# Designing an antibody against a MerR family regulator

This site on a MerR family DNA-binding transcriptional regulator from Nocardiopsaceae poses a mixed chemical problem. Positive and negative side chains lie beside small hydrophobic patches and exposed loop backbone, so a binder must accommodate charge and shape together.

Target sequence: MERLLTPREASRVLGVDPKTLIRWEGEGRLMSLRTLGGHRRYPRTLVEQLAVPVPPLEEVVSTLRQVHDRALEIGAREEAATIARLMAVLDAEG

Starting antibody Fv: VH: EVQLEQSGAELMKPGASVKISCKATGYSDSGIFIEWIKQRPGHSLEWIGEISLEEGNTYYNEKVKGKVTFTADASSNTAYMQLSSLTSEDSAVYYCARLFVKDNYWGQGTTLTVSS VL: DIELTQSPATLSVTPGDSVSLSCRASQSVDRHLHWYQQKSHESPRLLIKYASYRESGIPSRFSGSGSGTDFTLSINSVETEDFGVYFCQQRNGVSYTFGGGTKLDIK

Here is the predicted structure of the unmutated complex.
């Protein structure tokens, strides 16, 4: 099950203040999921991927599937749809 | 280029207080965390805690509660660590560091000697 | 706190030997385990991040492996510039902790 981090937890993993996370999200550097209450949650594997070399495509797709399933579980429907489109693009490329 | 420059060596008497500085230059992001690490001769590295340079958010190792206080000056990108009620157990090299995996840098260290 | 136990404490080798350094965590740290090298009178230098990712500029003779509680730093064909102390660090817990270190001596 993909672990979702609060803004405070993600802030510590990345070593920056929470409002920097919001700015990075607006710049497209990371993605958050929104709960039905509007609270941000950060998939741990996506946060950690900021720190590692580009993983194999197979691993990226596996991560996105897990994040997609978690997004559906918490009601983050728009994010789930975005992830589904991304997975479709990655499959079409090969 | 990212650099962390620490203040110079200190020779202090027991019971005194000391403040060590760590100036960060070359960072393009704001709100970064600076870590503080202690290394006594013959001992391992010990994480003391962290502070963000912009908002001053702090996290302390529970083992240093009441001993250490972090502050930061956002305008100068400088973090400070104050040690109080010094004893010989506080004699060590103190490092500031950025420990983000894509941005890992250490200051040169500040040697603190506490002797009577 | 998560305790990290490094072994051996000291390792004496001849240049050209291959060695493995161990770090064991008291509870799982997943892959949040990092390796540093510290030479005499110097600040620590990051070698391996997230258990197995080599930091830029680190020679390929260094490699890391493991996850959870058992981690290994391997050095193939030790060179004279490699001696010093090696520390593991975890950043999975609330407090970050370091192992006690392994001193690599060249015999």
């Amino acid at each position: 099950m993909e672990r979702l981090l609060t803004p405070r937890e993600a802030s510590r993993v990345l070593g920056v203040d929470p409002k920097t996370l919001i700015r990075w999200e607006g710049e497209g550097r990371l993605m958050s999921l929104r709960t039905l209450g509007g609270h941000r949650r950060y998939p741990r594997t996506l946060v950690e991927q900021l720190a590692v070399p580009v993983p194999p495509l197979e691993e990226v797709v596996s991560t996105l599937r897990q994040v997609h399933d978690r997004a559906l579980e918490i009601g983050a429907r728009e994010e789930a749809a975005t992830i589904a489109r991304l997975m479709a693009v990655l499959d079409a490329e090969g | 280029e990212v650099q962390l420059e620490q203040s110079g060596a200190e020779l202090m008497k027991p019971g005194a207080s000391v403040k060590i500085s760590c100036k960060a230059t070359g960072y393009s992001d704001s709100g970064i965390f600076i870590e503080w690490i202690k290394q006594r001769p013959g001992h391992s590295l010990e994480w003391i805690g962290e502070i963000s340079l912009e908002e001053g958010n702090t996290y302390y190792n529970e083992k240093v509660k009441g001993k250490v206080t972090f502050t930061a000056d956002a305008s100068s990108n400088t973090a400070y660590m104050q040690l109080s009620s010094l004893t010989s157990e506080d004699s060590a090299v103190y490092y500031c560091a950025r420990l983000f995996v894509k941005d890992n840098y250490w200051g040169q260290g500040t040697t603190l000697t506490v002797s009577s | 706190d998560i305790e990290l136990t490094q072994s051996p404490a000291t390792l004496s080798v001849t240049p050209g030997d291959s060695v493995s350094l161990s770090c064991r965590a008291s509870q799982s740290v997943d892959r949040h385990l990092h390796w540093y090298q510290q030479k005499s009178h110097e600040s620590p230098r990051l070698l391996i991040k997230y258990a197995s990712y080599r930091e830029s500029g680190i020679p390929s003779r260094f490699s890391g492996s493991g996850s959870g509680t058992d981690f290994t730093l391997s050095i193939n064909s030790v060179e004279t510039e490699d001696f010093g102390v090696y520390f593991c660090q975890q950043r999975n817990g609330v407090s970050y902790t370091f192992g006690g270190g392994t001193k690599l001596d060249i015999k």

All structures and binding effects here are computed from modelled interfaces, not measured. Binder residues carry HC (heavy chain) or LC (light chain) and are numbered sequentially along each chain; unlabelled residues are the target's. Each candidate is built on the baseline, the best design so far.

## HC G to P at position 31

HC G31, in CDR-H1, shares a backbone hydrogen bond with D17. Would you keep this candidate or drop it?

Prediction: Drop it; binding suffers greatly. No reliable pose emerges. Proline lacks an amide hydrogen and restricts the backbone, which may disrupt that bond.

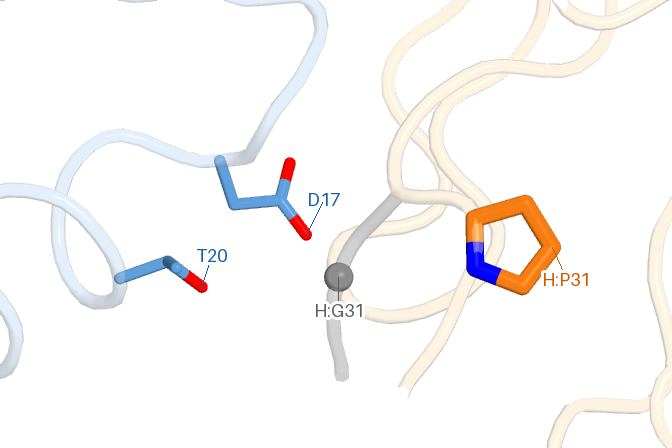
HC G to P at position 31, overlaid on the baseline pose near D17 and T20, with old side chains gray, new ones orange and target residues blue. Each close-up shows one of several predicted models, with close polar atoms joined by dashes; the description keeps to bonds found in a majority of the models.

## HC G to A at position 31, F to A at 33, E to D at 55; LC H to F at 32

HC G31 bonds to D17, HC F33 covers G15 and V16, HC E55 pairs with K19, and LC H32 hydrogen-bonds to R44 and E48. Is this candidate an improvement?

Prediction: No, it's a large step backward. Its placement is uncertain, and no single edit can be blamed.

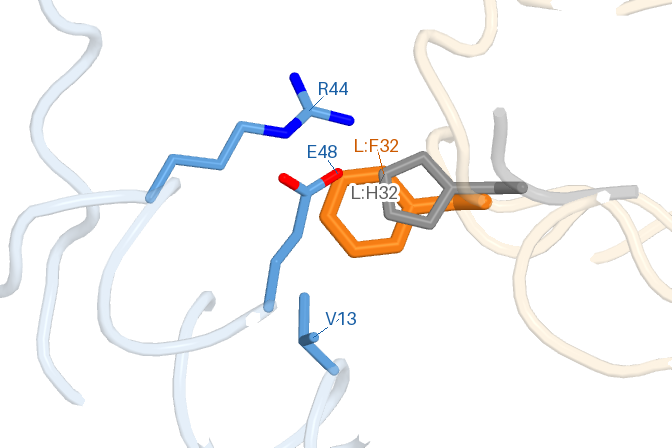
LC H to F at position 32, with V13, R44 and E48.

## LC H to F at position 32

LC H32, in CDR-L1, bonds to both R44 and E48. Does this edit alone make a stronger binder or a weaker one?

Prediction: A weaker one, with no dependable pose. Phenylalanine keeps a ring but lacks histidine's hydrogen-bonding nitrogens, which probably suit these charged neighbours.

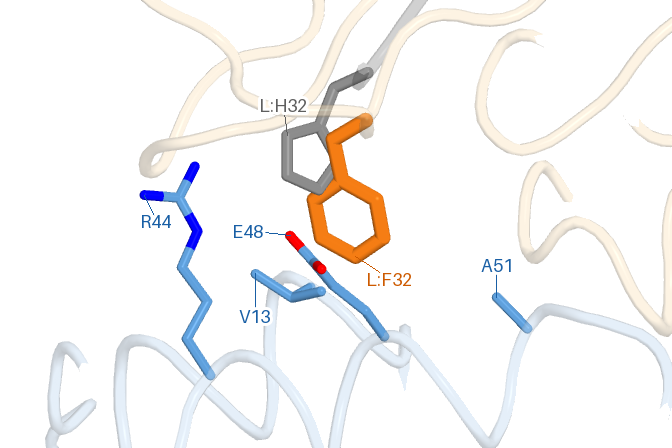
LC H to F at position 32, with V13, R44, E48 and A51.

## HC S to T at position 30; LC H to F at 32, R to S at 91, N to Q at 92

HC S30 bonds to T20 and R23, LC H32 and LC N92 bond to R44, and LC R91 has no lasting contact. Might this candidate bind more poorly?

Prediction: Yes, poorer binding is expected. The pose is unresolved, though LC F32, unfavorable alone, may contribute.

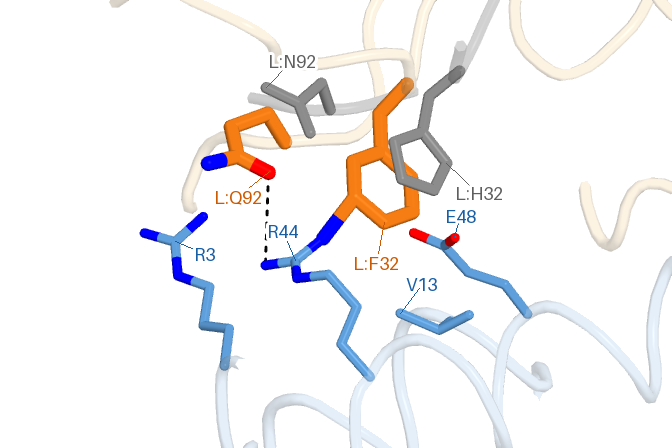
LC H to F at position 32 and N to Q at 92, with R3, R44 and E48.

## HC E to R at position 54, Y to V at 59; LC Y to S at 50, V to P at 94

In CDR-H2, HC E54 sits near the similarly negative D17, and HC Y59 touches R8 and R12. LC Y50 rests on V52, and the LC V94 backbone bonds to R12. Does this candidate attach better?

Prediction: Yes, it attaches better, and all four edits enter the baseline. HC R54 forms a salt bridge with D17 and bonds to T20, despite the positive K19 nearby. HC V59 rests on R12, LC P94 keeps the backbone bond, and LC S50 only grazes V52. Turning repulsion into attraction plausibly helps, but that edit is not tested alone.

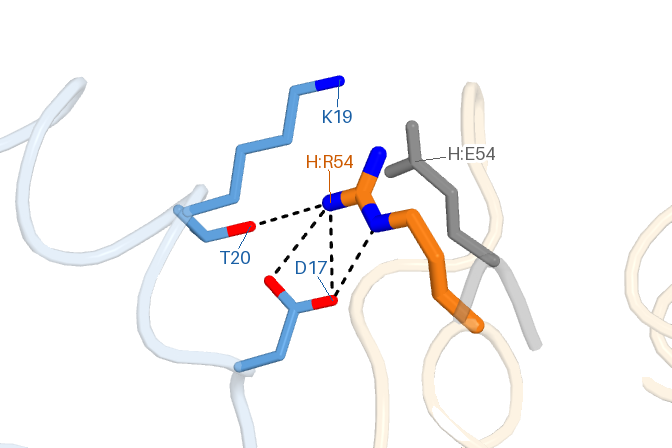
HC E to R at position 54, with D17, K19 and T20.

## HC G to H at position 31, F to A at 33, V to Y at 101; LC S to D at 50

HC G31 bonds to D17, while HC F33 now spans S11, R12 and G15 through D17. HC V101 touches A51, and LC S50 brushes V52. Would you keep this candidate?

Prediction: Drop it; binding suffers badly. No clear pose emerges. Crowding at HC position 31 and losing the HC F33 ring are possible causes.

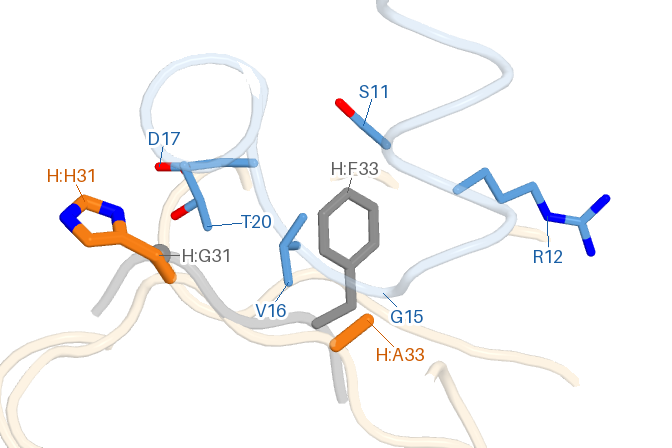
HC F to A at position 33 and G to H at 31, with S11, R12 and G15 through D17.

## HC F to H at position 33, N to V at 57, V to L at 101; LC H to D at 32

HC F33 covers the G15 loop, HC N57 has no steady partner, HC V101 touches A51, and LC H32 meets R44 and E48. Is this an improvement?

Prediction: No, it's a step backward. HC H33 bonds to S11 but covers less surface, HC V57 skims R8, and HC L101 reaches E48 and A51. LC D32 pairs with R44 but approaches the negative E48, so repulsion may offset that gain.

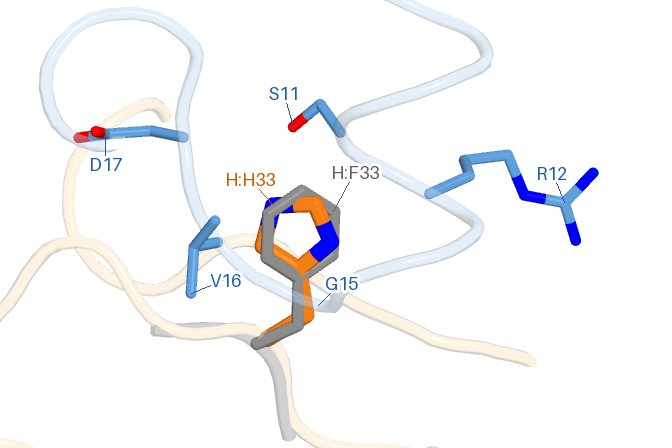
HC F to H at position 33, with S11, R12 and G15 through D17.

## HC F to Y at position 33, E to V at 50, R to Q at 54, F to Q at 100

HC F33 and HC F100 lie against G15 and its neighbours. HC E50 pairs with R12, and HC R54 with D17. Is this binder stronger or weaker?

Prediction: A much weaker one, without a trustworthy pose. Removing salt bridges and aromatic packing together is a likely cause.

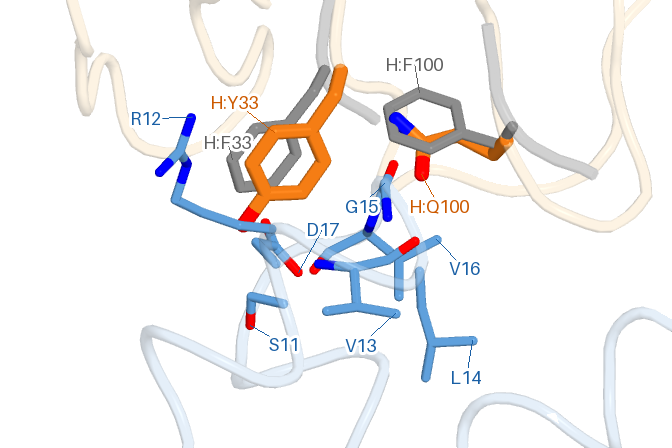
HC F to Y at position 33 and F to Q at 100, overlaid on the baseline pose beside S11 through D17.

## HC G to K at position 31; LC Y to D at 53, R to Q at 91, N to W at 92

HC G31 bonds to D17, and LC Y53 covers V52 and P53. LC R91 grazes R44, to which LC N92 bonds. Might binding be poorer?

Prediction: Yes, far poorer binding is expected, and the pose is uncertain. Every candidate replacing HC G31 fares badly, suggesting a need for glycine's small size or flexibility, though only proline is tested alone.

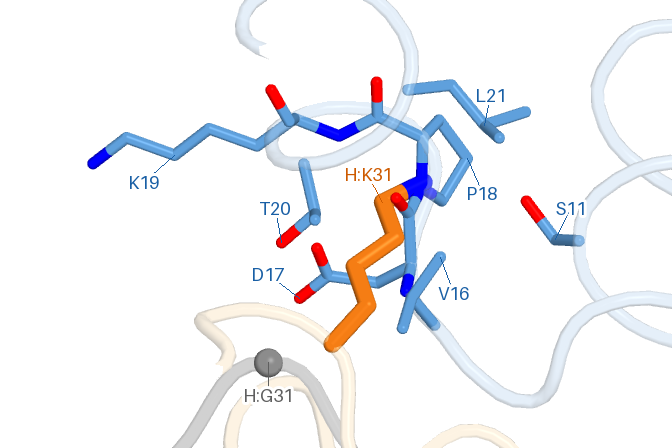
HC G to K at position 31, overlaid on the baseline pose near S11 and V16 through L21.

## HC V to P at position 59

HC V59 rests against R12. Does the binder attach better after this edit?

Prediction: No, about as before, so valine stays. Proline also touches R12, suggesting that either compact side chain fits.

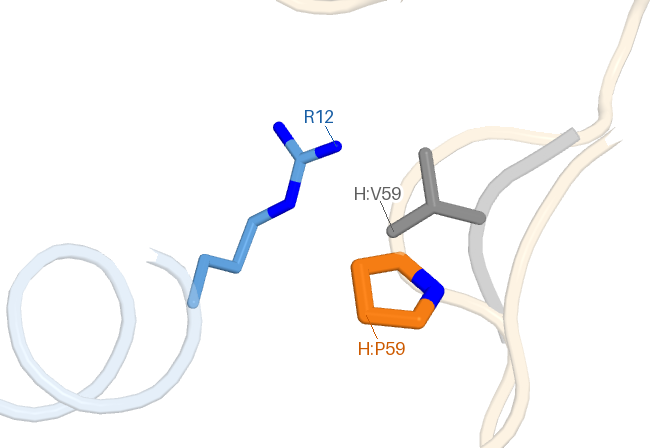
HC V to P at position 59, with R12.

## LC Y to I at position 53

LC Y53, in CDR-L2, lies against V52 and P53. How should this candidate rank?

Prediction: Above the baseline, which it replaces. LC I53 keeps the V52 contact, and LC N92 gains a hydrogen bond to R3. An aliphatic side chain may suit V52, but some packing is lost elsewhere, so the contacts explain the gain only partly.

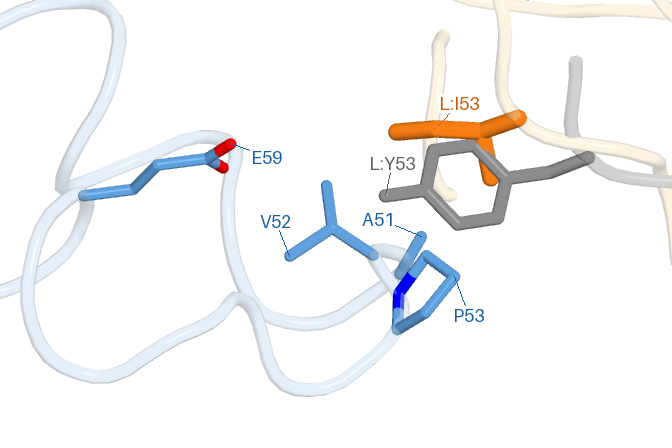
LC Y to I at position 53, with A51, V52 and P53.

## HC I to L at position 32, F to M at 33, F to V at 100; LC N to E at 92

HC I32 brushes G15 and V16, HC F33 spreads across that loop, HC F100 covers L14 and G15, and LC N92 bonds to R3. Keep this candidate or drop it?

Prediction: Drop it; binding suffers greatly. HC L32 still grazes G15, but HC M33 loses S11, R12 and D17, and HC V100 loses G15. LC E92 gains salt bridges with R3 and R44, which apparently cannot offset the reduced packing.

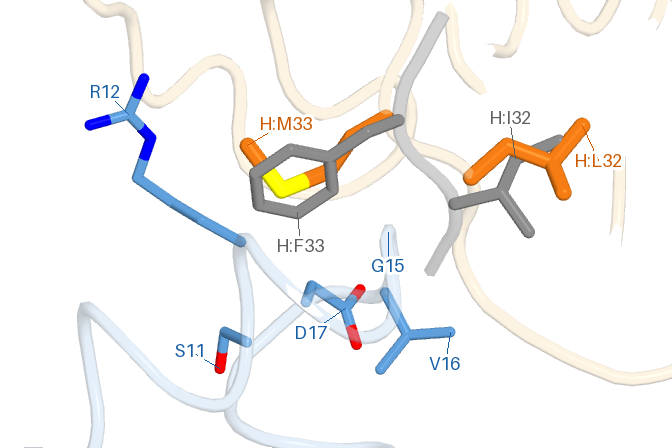
HC F to M at position 33 and I to L at 32, with S11, R12 and G15 through D17.

## LC Y to Q at position 96

LC Y96, in CDR-L3, lies against R12 and hydrogen-bonds to it. Is glutamine an improvement?

Prediction: No, it's a large step backward. LC Q96 holds no stable contact, and the positive LC R91 now sits near R12. Tyrosine probably suits arginine by offering both a flat ring and a hydroxyl.

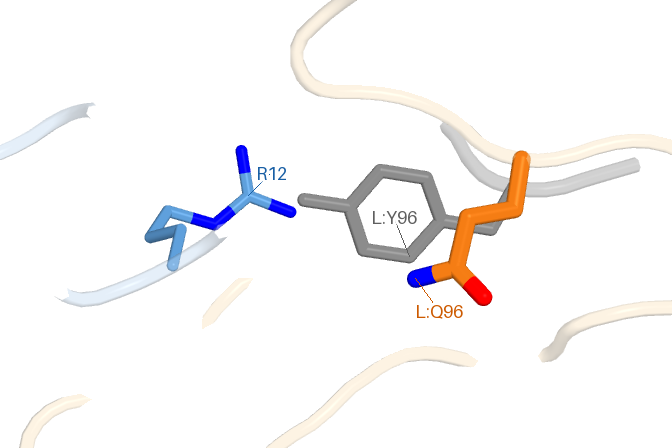
LC Y to Q at position 96, with R12.

## HC I to T at position 32

HC I32 only skims G15 and V16. Is this candidate a stronger binder or a weaker one?

Prediction: A much weaker one, with no settled pose. Such light contacts don't explain the loss; isoleucine may support CDR-H1 from within.

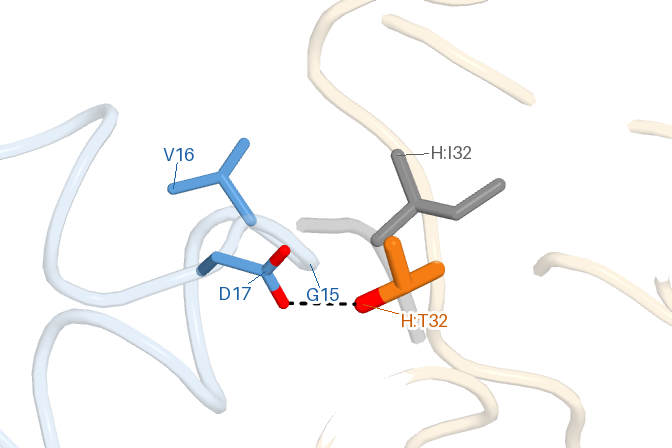
HC I to T at position 32, with G15, V16 and D17.

## HC V to Y at position 59

HC V59 touches R12, and this edit restores the starting residue. Might the candidate bind more poorly?

Prediction: Yes, far poorer binding is expected. HC Y59 meets R8, HC F33 loses S11 and R12, and HC R54 loses its salt bridge with D17. Since valine and proline both fit, tyrosine's bulk may be shifting the interface.

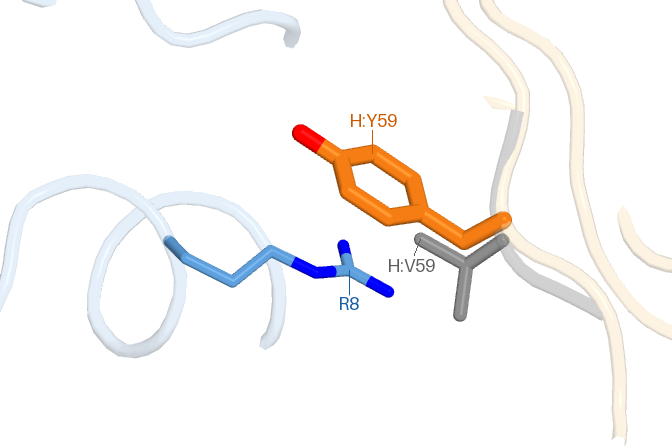
HC V to Y at position 59 near R8, with the baseline overlaid on the new pose.

## What does this target want from a binder?

The best design carries HC R54 and HC V59 with LC S50, LC I53 and LC P94. It is predicted to bind far better than the start, with moderate confidence in its interface.

Final sequence: VH: EVQLEQSGAELMKPGASVKISCKATGYSDSGIFIEWIKQRPGHSLEWIGEISLREGNTVYNEKVKGKVTFTADASSNTAYMQLSSLTSEDSAVYYCARLFVKDNYWGQGTTLTVSS VL: DIELTQSPATLSVTPGDSVSLSCRASQSVDRHLHWYQQKSHESPRLLIKSASIRESGIPSRFSGSGSGTDFTLSINSVETEDFGVYFCQQRNGPSYTFGGGTKLDIK

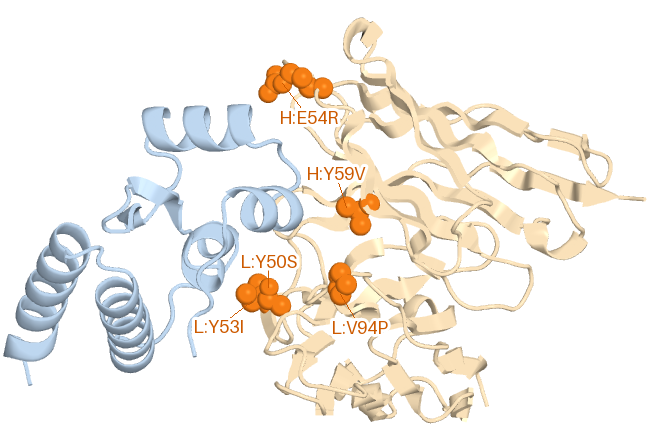
The final complex, with the target pale blue, the binder pale orange and side chains that differ from the start as orange spheres.

Along L14 through D17, the predictions favor backbone hydrogen bonds from HC G31 and HC F33, aromatic packing from HC F33 and HC F100, and a hydrophobic HC I32. They favor a positive HC R54 facing D17, and a negative HC E50, aromatic LC Y96 and compact HC residue 59 around R12. Histidine suits LC position 32 between R44 and E48, and isoleucine suits LC position 53 beside V52.

They disfavor replacing HC G31, trimming the central aromatic rings, adding bulk at HC position 59, or putting phenylalanine at LC position 32. New salt bridges do not appear to rescue candidates that give up central packing.